Side-chain recognition between a minibinder and a sulfotransferase

A loop tyrosine, set between a lysine and a proline, is the landmark of this site on a sulfotransferase, the target of a 68-residue minibinder. All structures and binding outcomes here are computed predictions, not laboratory measurements.

Target sequence: MNEDKRLNKKVLFIIGAGHSGSTLLGMILGANPKCFYSGEANKIKFLGTQNGEKENRYCKICGSNCPIWSDFNLPENYDLYEYLSLKTSKSNIIDSTKKISWINQRVDEVSKTSAKIYLIYLMRDGRAVVNSRIRKYPKMNVDQLISDWIDQINKTNELFENFSGKKIKLRYEELATEPERVIKSLCEFLKLSYNPKMLRYYEFEHHPLGGNTGTQSLVVKAQKKMIPNPHVELTKRNKYYYETHPLNIKLDLRWKKEMPENALNLFQNMAGTLNNEFMW

Starting binder: MKITIDKKAKNKDPAKVVKQAIEKLKASGDKSPSTKRKIAWFSFALQEVEKGGDVDDIDDMVEMGLDS

Modelled complex:
Amino acid sequence: MNEDKRLNKKVLFIIGAGHSGSTLLGMILGANPKCFYSGEANKIKFLGTQNGEKENRYCKICGSNCPIWSDFNLPENYDLYEYLSLKTSKSNIIDSTKKISWINQRVDEVSKTSAKIYLIYLMRDGRAVVNSRIRKYPKMNVDQLISDWIDQINKTNELFENFSGKKIKLRYEELATEPERVIKSLCEFLKLSYNPKMLRYYEFEHHPLGGNTGTQSLVVKAQKKMIPNPHVELTKRNKYYYETHPLNIKLDLRWKKEMPENALNLFQNMAGTLNNEFMW
Amino acid sequence: MKITIDKKAKNKDPAKVVKQAIEKLKASGDKSPSTKRKIAWFSFALQEVEKGGDVDDIDDMVEMGLDS
């Protein structure tokens, strides 16, 4: 392959625990004119199938009629990110898949090309992450939800520490409270031109696979005249929160009011030391 | 371990597939966090299947067990 002619120049992996704001960050970066946010790119395995959750079989915004993902078929002579750059005319591809095996495989493939790899570790207070999972799976054992978070963080920390390339840590809570400062600094690290309009990510065209439906619903809300038949459906547990949510970036501290005292105590006992780096 | 619920095989019994996976994991004697996670999420998925739950929601729960 002639690497002088490669369209894809950067692959940006947003890593961390699920429920840490990766869809928000991915869409903000995807509002940059040189970037395309794929969402959780590992979800391509569900495109054109009857497998997995229905919402993951299509672009979360467009549904089945998506200029990027409809009839998606990766040709044999392309890696995923080069093909996405071809389809989108964007040199930088953002992938917020958090599965470690996917990231390792994609890093190995891209490291053999001229494209640069960036790891962006998006950190969030583990109590907030666990509370979000309690809300989603209220009948699941909280001990297990905490153990899942610990395991994911340990594996993500190992990935991040062992990665020898360009890497940075960000806090969701800083992004949510000081978005201009955080995104401007991140753009400098990524060698991207900062544009203040990136903070109004909901005004831009997006085609994510997987990811947070609540954040995606704000894009649909902002663009309802441009997206007449959106695919995004809010669940009952999120409907009121996001229907009343402003379009601007807002710190989500629901865990401080919602998380039961016994769950907080269990979290502190099991994960308190690990969470020291993540605490808000 | 690989567990796949094939929705195209409409006469397949997803509860039986999940139950057999749980039995195999318990029989292994492996008490690692990874095996405990699989047993917990697969047991939760089996409970939802037996209540007549949506197969798509069950795939999400199985993925939670397999995802690490």
């Amino acid at each position: 392959m002639n690497e002088d002619k490669r369209l894809n120049k950067k692959v940006l992996f947003i890593i961390g625990a699920g429920h840490s704001g990766s869809t928000l960050l991915g869409m903000i970066l995807g509002a940059n004119p040189k970037c395309f946010y794929s969402g959780e790119a590992n979800k391509i395995k569900f495109l054109g199938t009857q497998n997995g959750e229905k919402e993951n079989r299509y672009c979360k915004i467009c549904g089945s009629n998506c200029p990027i993902w409809s009839d998606f078929n990766l040709p044999e002579n392309y890696d995923l990110y080069e093909y996405l750059s071809l389809k989108t005319s964007k040199s930088n591809i953002i992938d917020s898949t958090k599965k470690i095996s996917w990231i390792n495989q994609r890093v190995d493939e891209v490291s053999k090309t001229s494209a640069k790899i960036y790891l962006i570790y998006l950190m969030r207070d583990g109590r907030a992450v666990v509370n979000s999972r309690i809300r989603k799976y209220p009948k699941m054992n909280v001990d297990q939800l905490i153990s899942d978070w610990i395991d994911q963080i340990n594996k993500t920390n190992e990935l991040f520490e062992n990665f020898s390339g360009k890497k940075i840590k960000l806090r969701y809570e800083e992004l949510a409270t000081e978005p201009e400062r955080v995104i401007k600094s991140l753009c400098e690290f990524l060698k991207l031109s900062y544009n203040p309009k990136m903070l109004r990510y909901y005004e831009f065209e997006h085609h994510p696979l997987g990811g947070n439906t609540g954040t995606q619903s704000l894009v649909v809300k902002a663009q309802k005249k441009m997206i007449p038949n959106p695919h995004v459906e809010l669940t009952k547990r999120n409907k009121y929160y996001y229907e009343t949510h402003p379009l601007n970036i807002k710190l989500d501290l629901r865990w401080k009011k919602e998380m039961p005292e016994n769950a907080l105590n269990l979290f502190q006992n099991m994960a308190g030391t690990l969470n020291n780096e993540f605490m808000w | 371990m690989k567990i796949t619920i094939d929705k195209k095989a409409k006469n397949k019994d997803p509860a039986k597939v999940v139950k057999q996976a749980i039995e195999k994991l318990k029989a292994s004697g492996d008490k690692s966090p990874s095996t405990k996670r699989k047993i917990a999420w697969f047991s939760f998925a089996l409970q939802e299947v037996e209540k007549g739950g949506d197969v798509d929601d069950i795939d999400d729960m199985v993925e939670m067990g397999l995802d690490s």

Each mutant is made from, and compared with, the reference: the best design so far, initially the starting binder.

1. D60->Q moves predicted binding sharply downward. In the reference, D60 on binder helix 4 forms a salt bridge with target K136 and a hydrogen bond to target Y137, although it also lies against the like-charged target E53. The mutant has no reliable pose. Glutamine is neutral and longer, so the charge or short reach of aspartate may outweigh any repulsion.

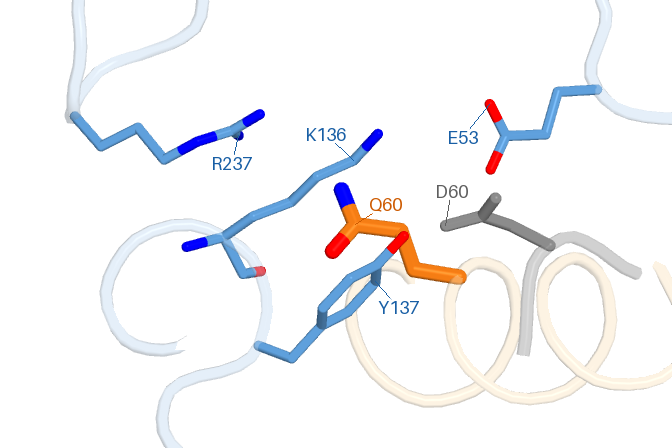
D60->Q, with the old side chain in gray, the new in orange, and target E53, K136, Y137 and R237 in blue. In every panel, a dashed line is a polar contact in that particular model; some don't hold up in repeat predictions, and the text doesn't count them.

2. For the D60->H mutant, the modelled strength of binding shrinks. Again the binder cannot be placed with confidence. Histidine, like glutamine, can form hydrogen bonds but lacks a negative charge, which suggests that polarity alone is not enough here. D60 stays.

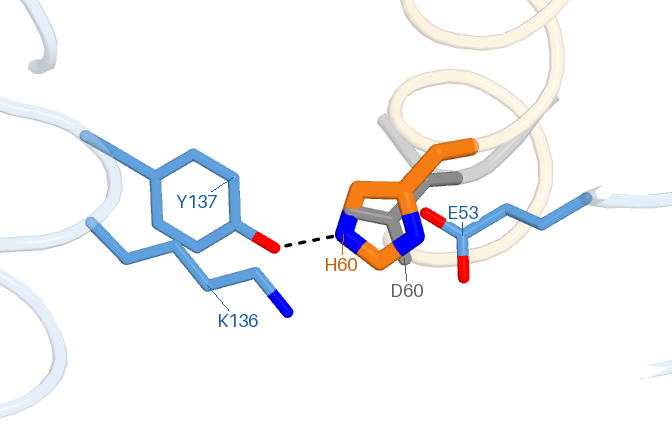
D60->H beside target E53, K136 and Y137.

3. With W41->F, expected binding goes down steeply. W41, on binder helix 3, rests against target Y137, M140 and L145 and donates a hydrogen bond to target D148. The mutant's pose is uncertain, but phenylalanine has a smaller ring system and no NH, so it probably gives up both packing and the polar link.

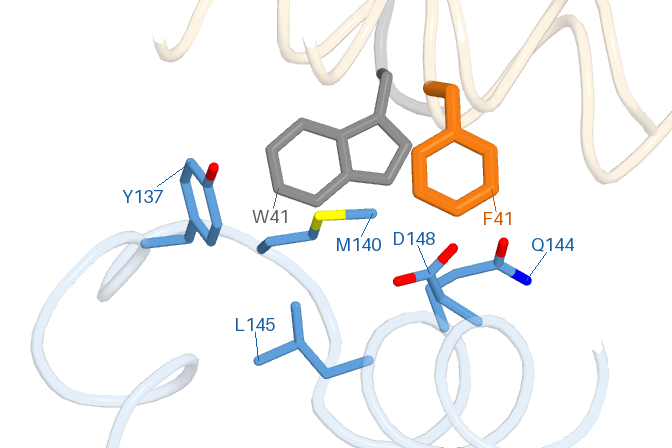
W41->F among target Y137, M140, Q144, L145 and D148.

4. The computed verdict on D67->L is strongly detrimental. D67, on binder helix 4, only grazes target K99, and the mutant yields no dependable pose. A lost attraction to the lysine is conceivable, but so faint a contact does not explain so large an effect.

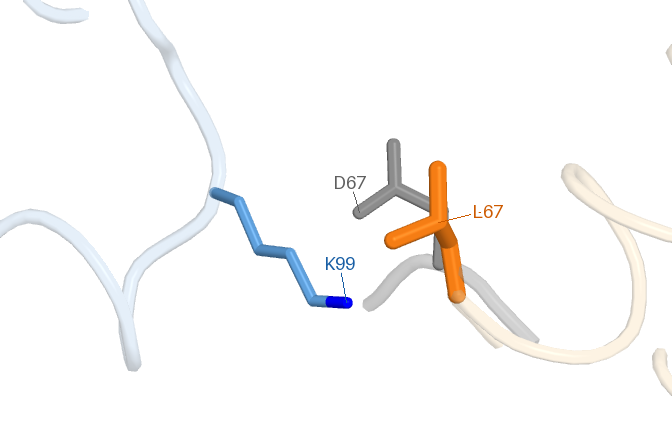
D67->L near target K99, with the mutant laid onto the earlier design's pose.

5. K7->Y moves predicted binding upward. K7, on binder helix 1, holds a positive charge close to target R57, whereas tyrosine lies against target F46. Trading repulsion for aromatic contact plausibly accounts for the gain, though the pose also shifts: binder A40 moves from target Q144 to M140, and binder D54 pairs with target R57. This mutant becomes the reference.

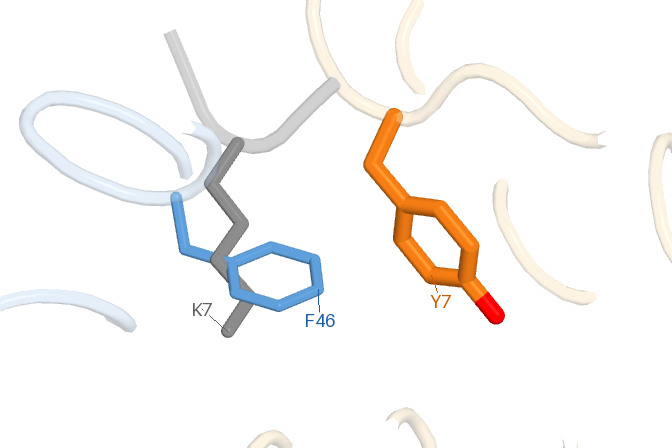
K7->Y beside target F46, with the old binder laid onto the new pose.

6. For W41->F, now in the presence of binder Y7, modelled binding strength again shrinks greatly. The reference tryptophan touches target Y137, M140, L145 and D148 and retains its hydrogen bond to D148, while phenylalanine leaves the binder's placement unresolved. The improvement on helix 1 apparently cannot make up for losing the indole.

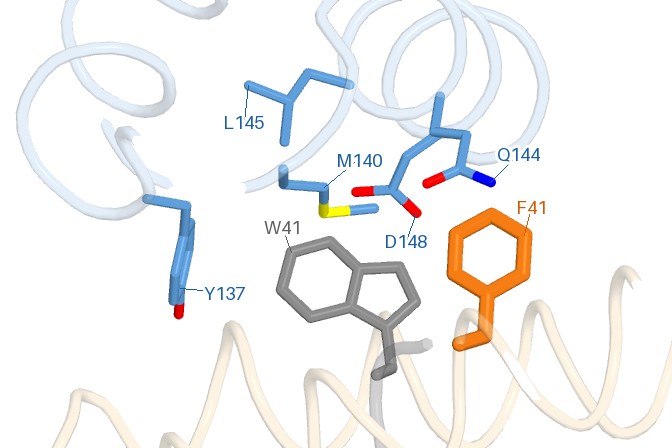
W41->F in the Y7 binder, with target Y137, M140, Q144, L145 and D148.

7. With F44->Y, expected binding goes up substantially. F44, on binder helix 3, contacts target K139 and M140. Tyrosine keeps these partners and also reaches target Y137, while binder Q47 gains a hydrogen bond to K139. Salt bridges from binder D54 and D56 to target R57 disappear. A ring with a polar tip seems well suited to a loop that mixes hydrophobic and polar groups, and the change is carried forward.

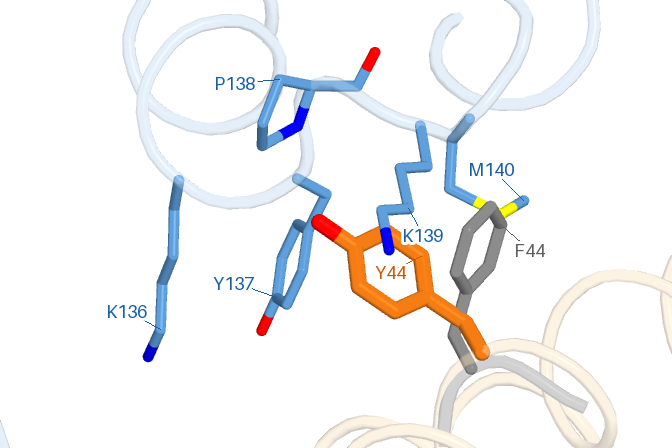
F44->Y against target K136, Y137, P138, K139 and M140.

8. A40->E is computed to be highly detrimental. The methyl group of A40, on binder helix 3, sits against target M140, whereas glutamate merely brushes M140 and target Q144. Binder Q47 also loses its hydrogen bond to target K139, and a new salt bridge from binder D57 to target R237 does not compensate. A long, charged side chain is probably a poor match for this close nonpolar contact.

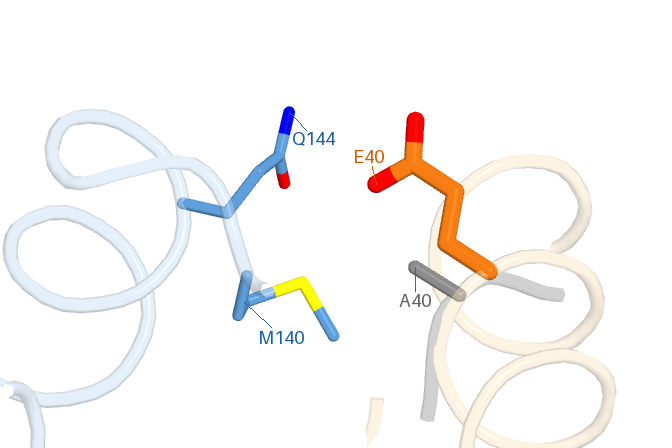
A40->E beside target M140 and Q144.

9. N11->G moves predicted binding neither up nor down to any clear degree. Neither residue at this position on binder helix 1 keeps a lasting contact with the target. The salt bridge between binder D60 and target K136 drops out without evident cost, a caution against explaining D60 by that pairing alone. The reference keeps N11.

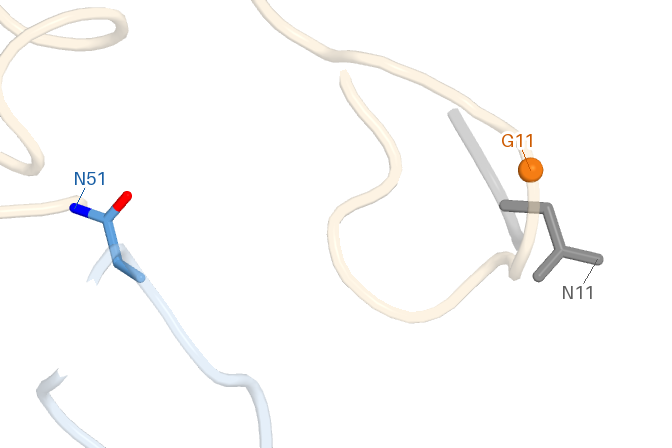
N11->G shown with target N51.

10. For the D59->S mutant, modelled binding strength shrinks severely. D59, on binder helix 4, forms salt bridges with target K43 and K45 and touches target F46. In a shifted pose, serine instead meets target G52 and hydrogen-bonds to the backbone of target E53, and binder Y7 parts from F46. The carboxylate appears to hold the binder in register against the lysines.

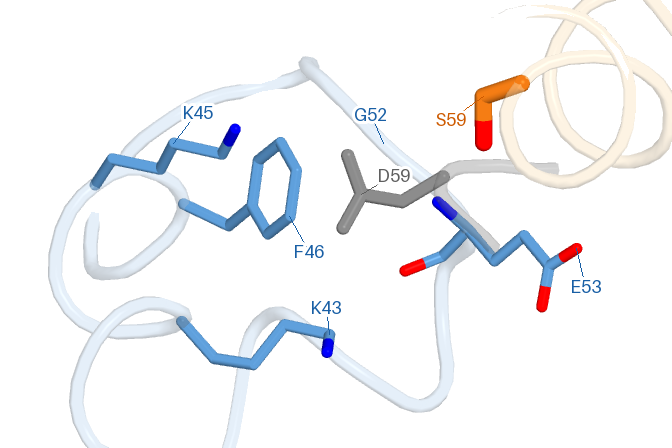
D59->S with target K43, K45, F46, G52 and E53.

11. With K8->R, expected binding stays about where it is. K8, on binder helix 1, lies against target K45; arginine does likewise and extends to target T49. Both side chains are long and positive, and the added contact seems to contribute little. The change is not kept.

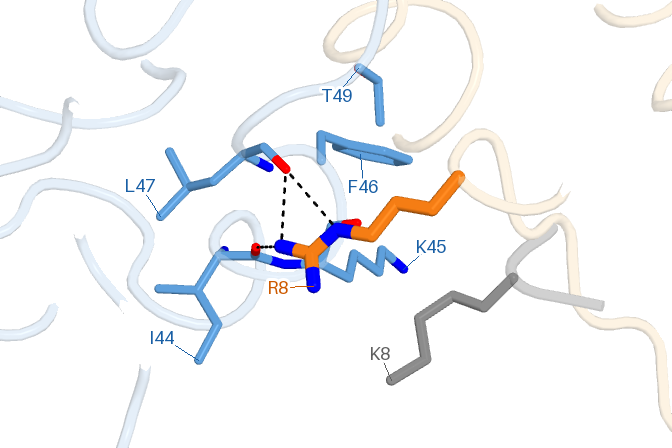
K8->R with target I44, K45, F46, L47 and T49, the old binder laid onto the new pose.

12. The computed verdict on E63->R is heavily unfavorable. E63, on binder helix 4, forms salt bridges with target K45 and K99. Arginine pairs instead with target E53 and comes close to the like charge of target K136. The pose shifts, separating binder Y7 from target F46 and binder Q47 from target K139. Reversing the charge likely makes the original position among the lysines untenable.

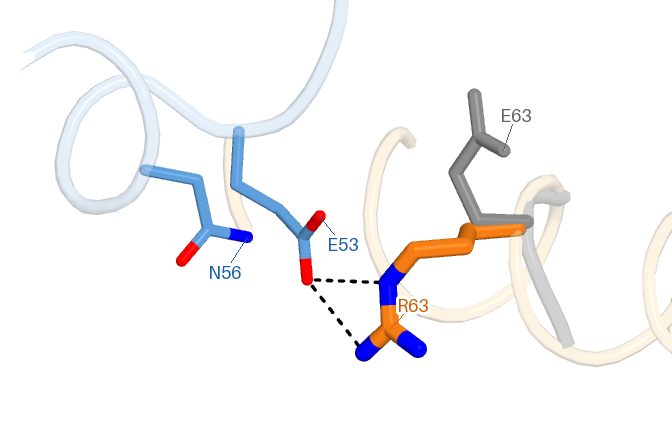
E63->R with target E53 and N56, the old binder laid onto the new pose.

13. R37->Q moves predicted binding far downward. R37, on binder helix 3, runs along target Q144 and S147 and forms salt bridges with target D148 and D151. Glutamine manages only a hydrogen bond to D148. This acidic stretch of target helix seems to call for the charge and length of arginine.

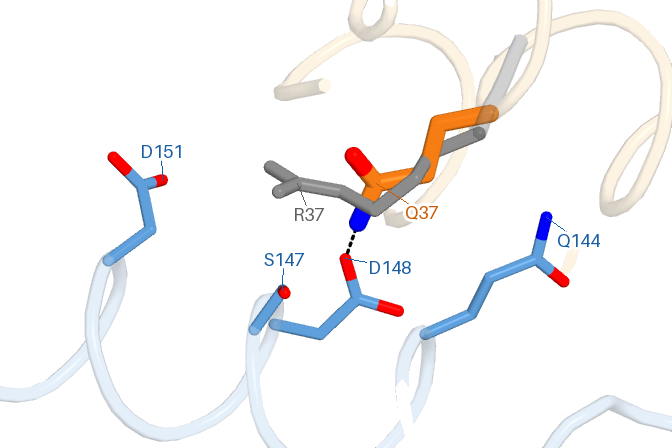
R37->Q facing target Q144, S147, D148 and D151.

14. For the A9->Y mutant, modelled binding strength persists at about the same level. Neither alanine nor tyrosine engages the target consistently from this position on binder helix 1. A ring without a partner presumably adds nothing, and A9 is retained.

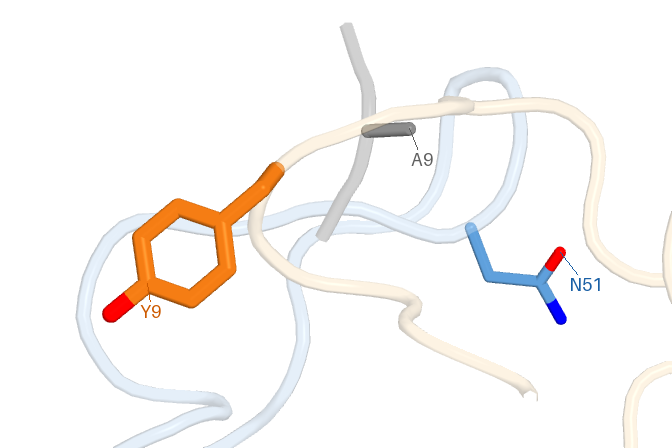
A9->Y shown with target N51.

15. With K10->Y, expected binding goes up. K10, on binder helix 1, has no stable partner on the target, but tyrosine settles against target F46, which binder Y7 also touches. Binder N11 gains a hydrogen bond to the backbone of target K45, while binder D54 loses its salt bridge to target K60. Fuller burial of F46 is a likely reason for the gain, and this mutant becomes the reference.

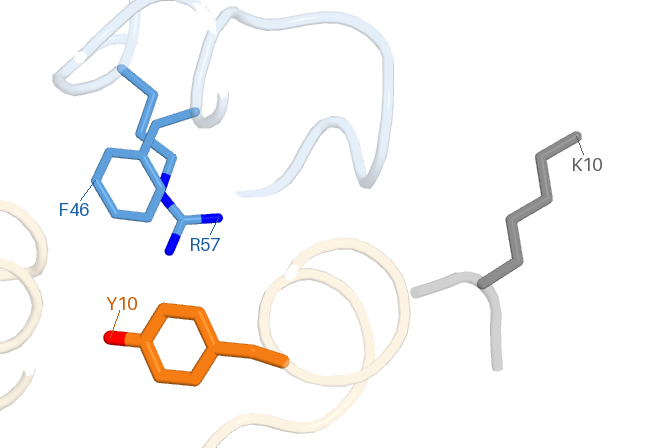
K10->Y with target F46 and R57, the old binder laid onto the new pose.

The best design overall is K7->Y/K10->Y/F44->Y. It is predicted to bind far better than the starting binder, and its interface is modelled with confidence.

Final binder: MKITIDYKAYNKDPAKVVKQAIEKLKASGDKSPSTKRKIAWFSYALQEVEKGGDVDDIDDMVEMGLDS

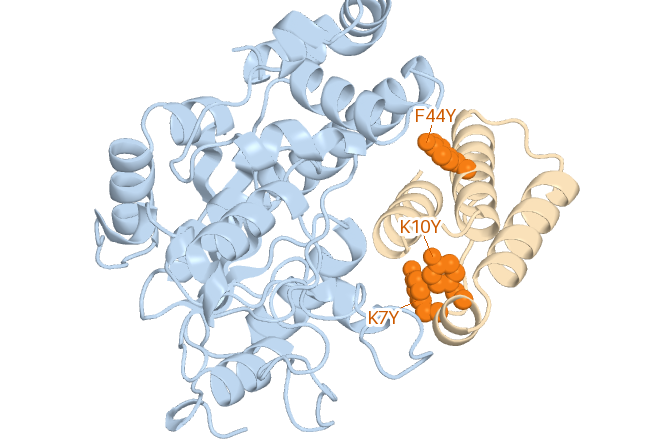
The whole final complex, with the target in pale blue, the binder in pale orange, and side chains that differ from the start as orange spheres.

The predictions favor a binder that combines aromatic packing with locally matched charge. On binder helix 3, they favor tryptophan at 41, which packs against target Y137, M140 and L145 while bonding to D148, and tyrosine at 44, which in the final model also hydrogen-bonds to the backbone of target K139. Small, nonpolar alanine at binder position 40 suits target M140, and arginine at 37 suits the acidic surface around target D148. On binder helix 1, tyrosines at 7 and 10 cover target F46. On binder helix 4, acidic residues at 59, 60 and 63 face a basic surface formed by target K43, K45, R57, K99 and K136. Aspartate is also preferred to leucine at 67, where it pairs with target K99 in the final model.

The same predictions argue against neutralizing or reversing these charges, shrinking the ring at binder position 41, or placing glutamate at 40. The changes tried at binder positions 8, 9 and 11 make little difference, and an added aromatic ring appears useful only where the target offers it a surface to lie against.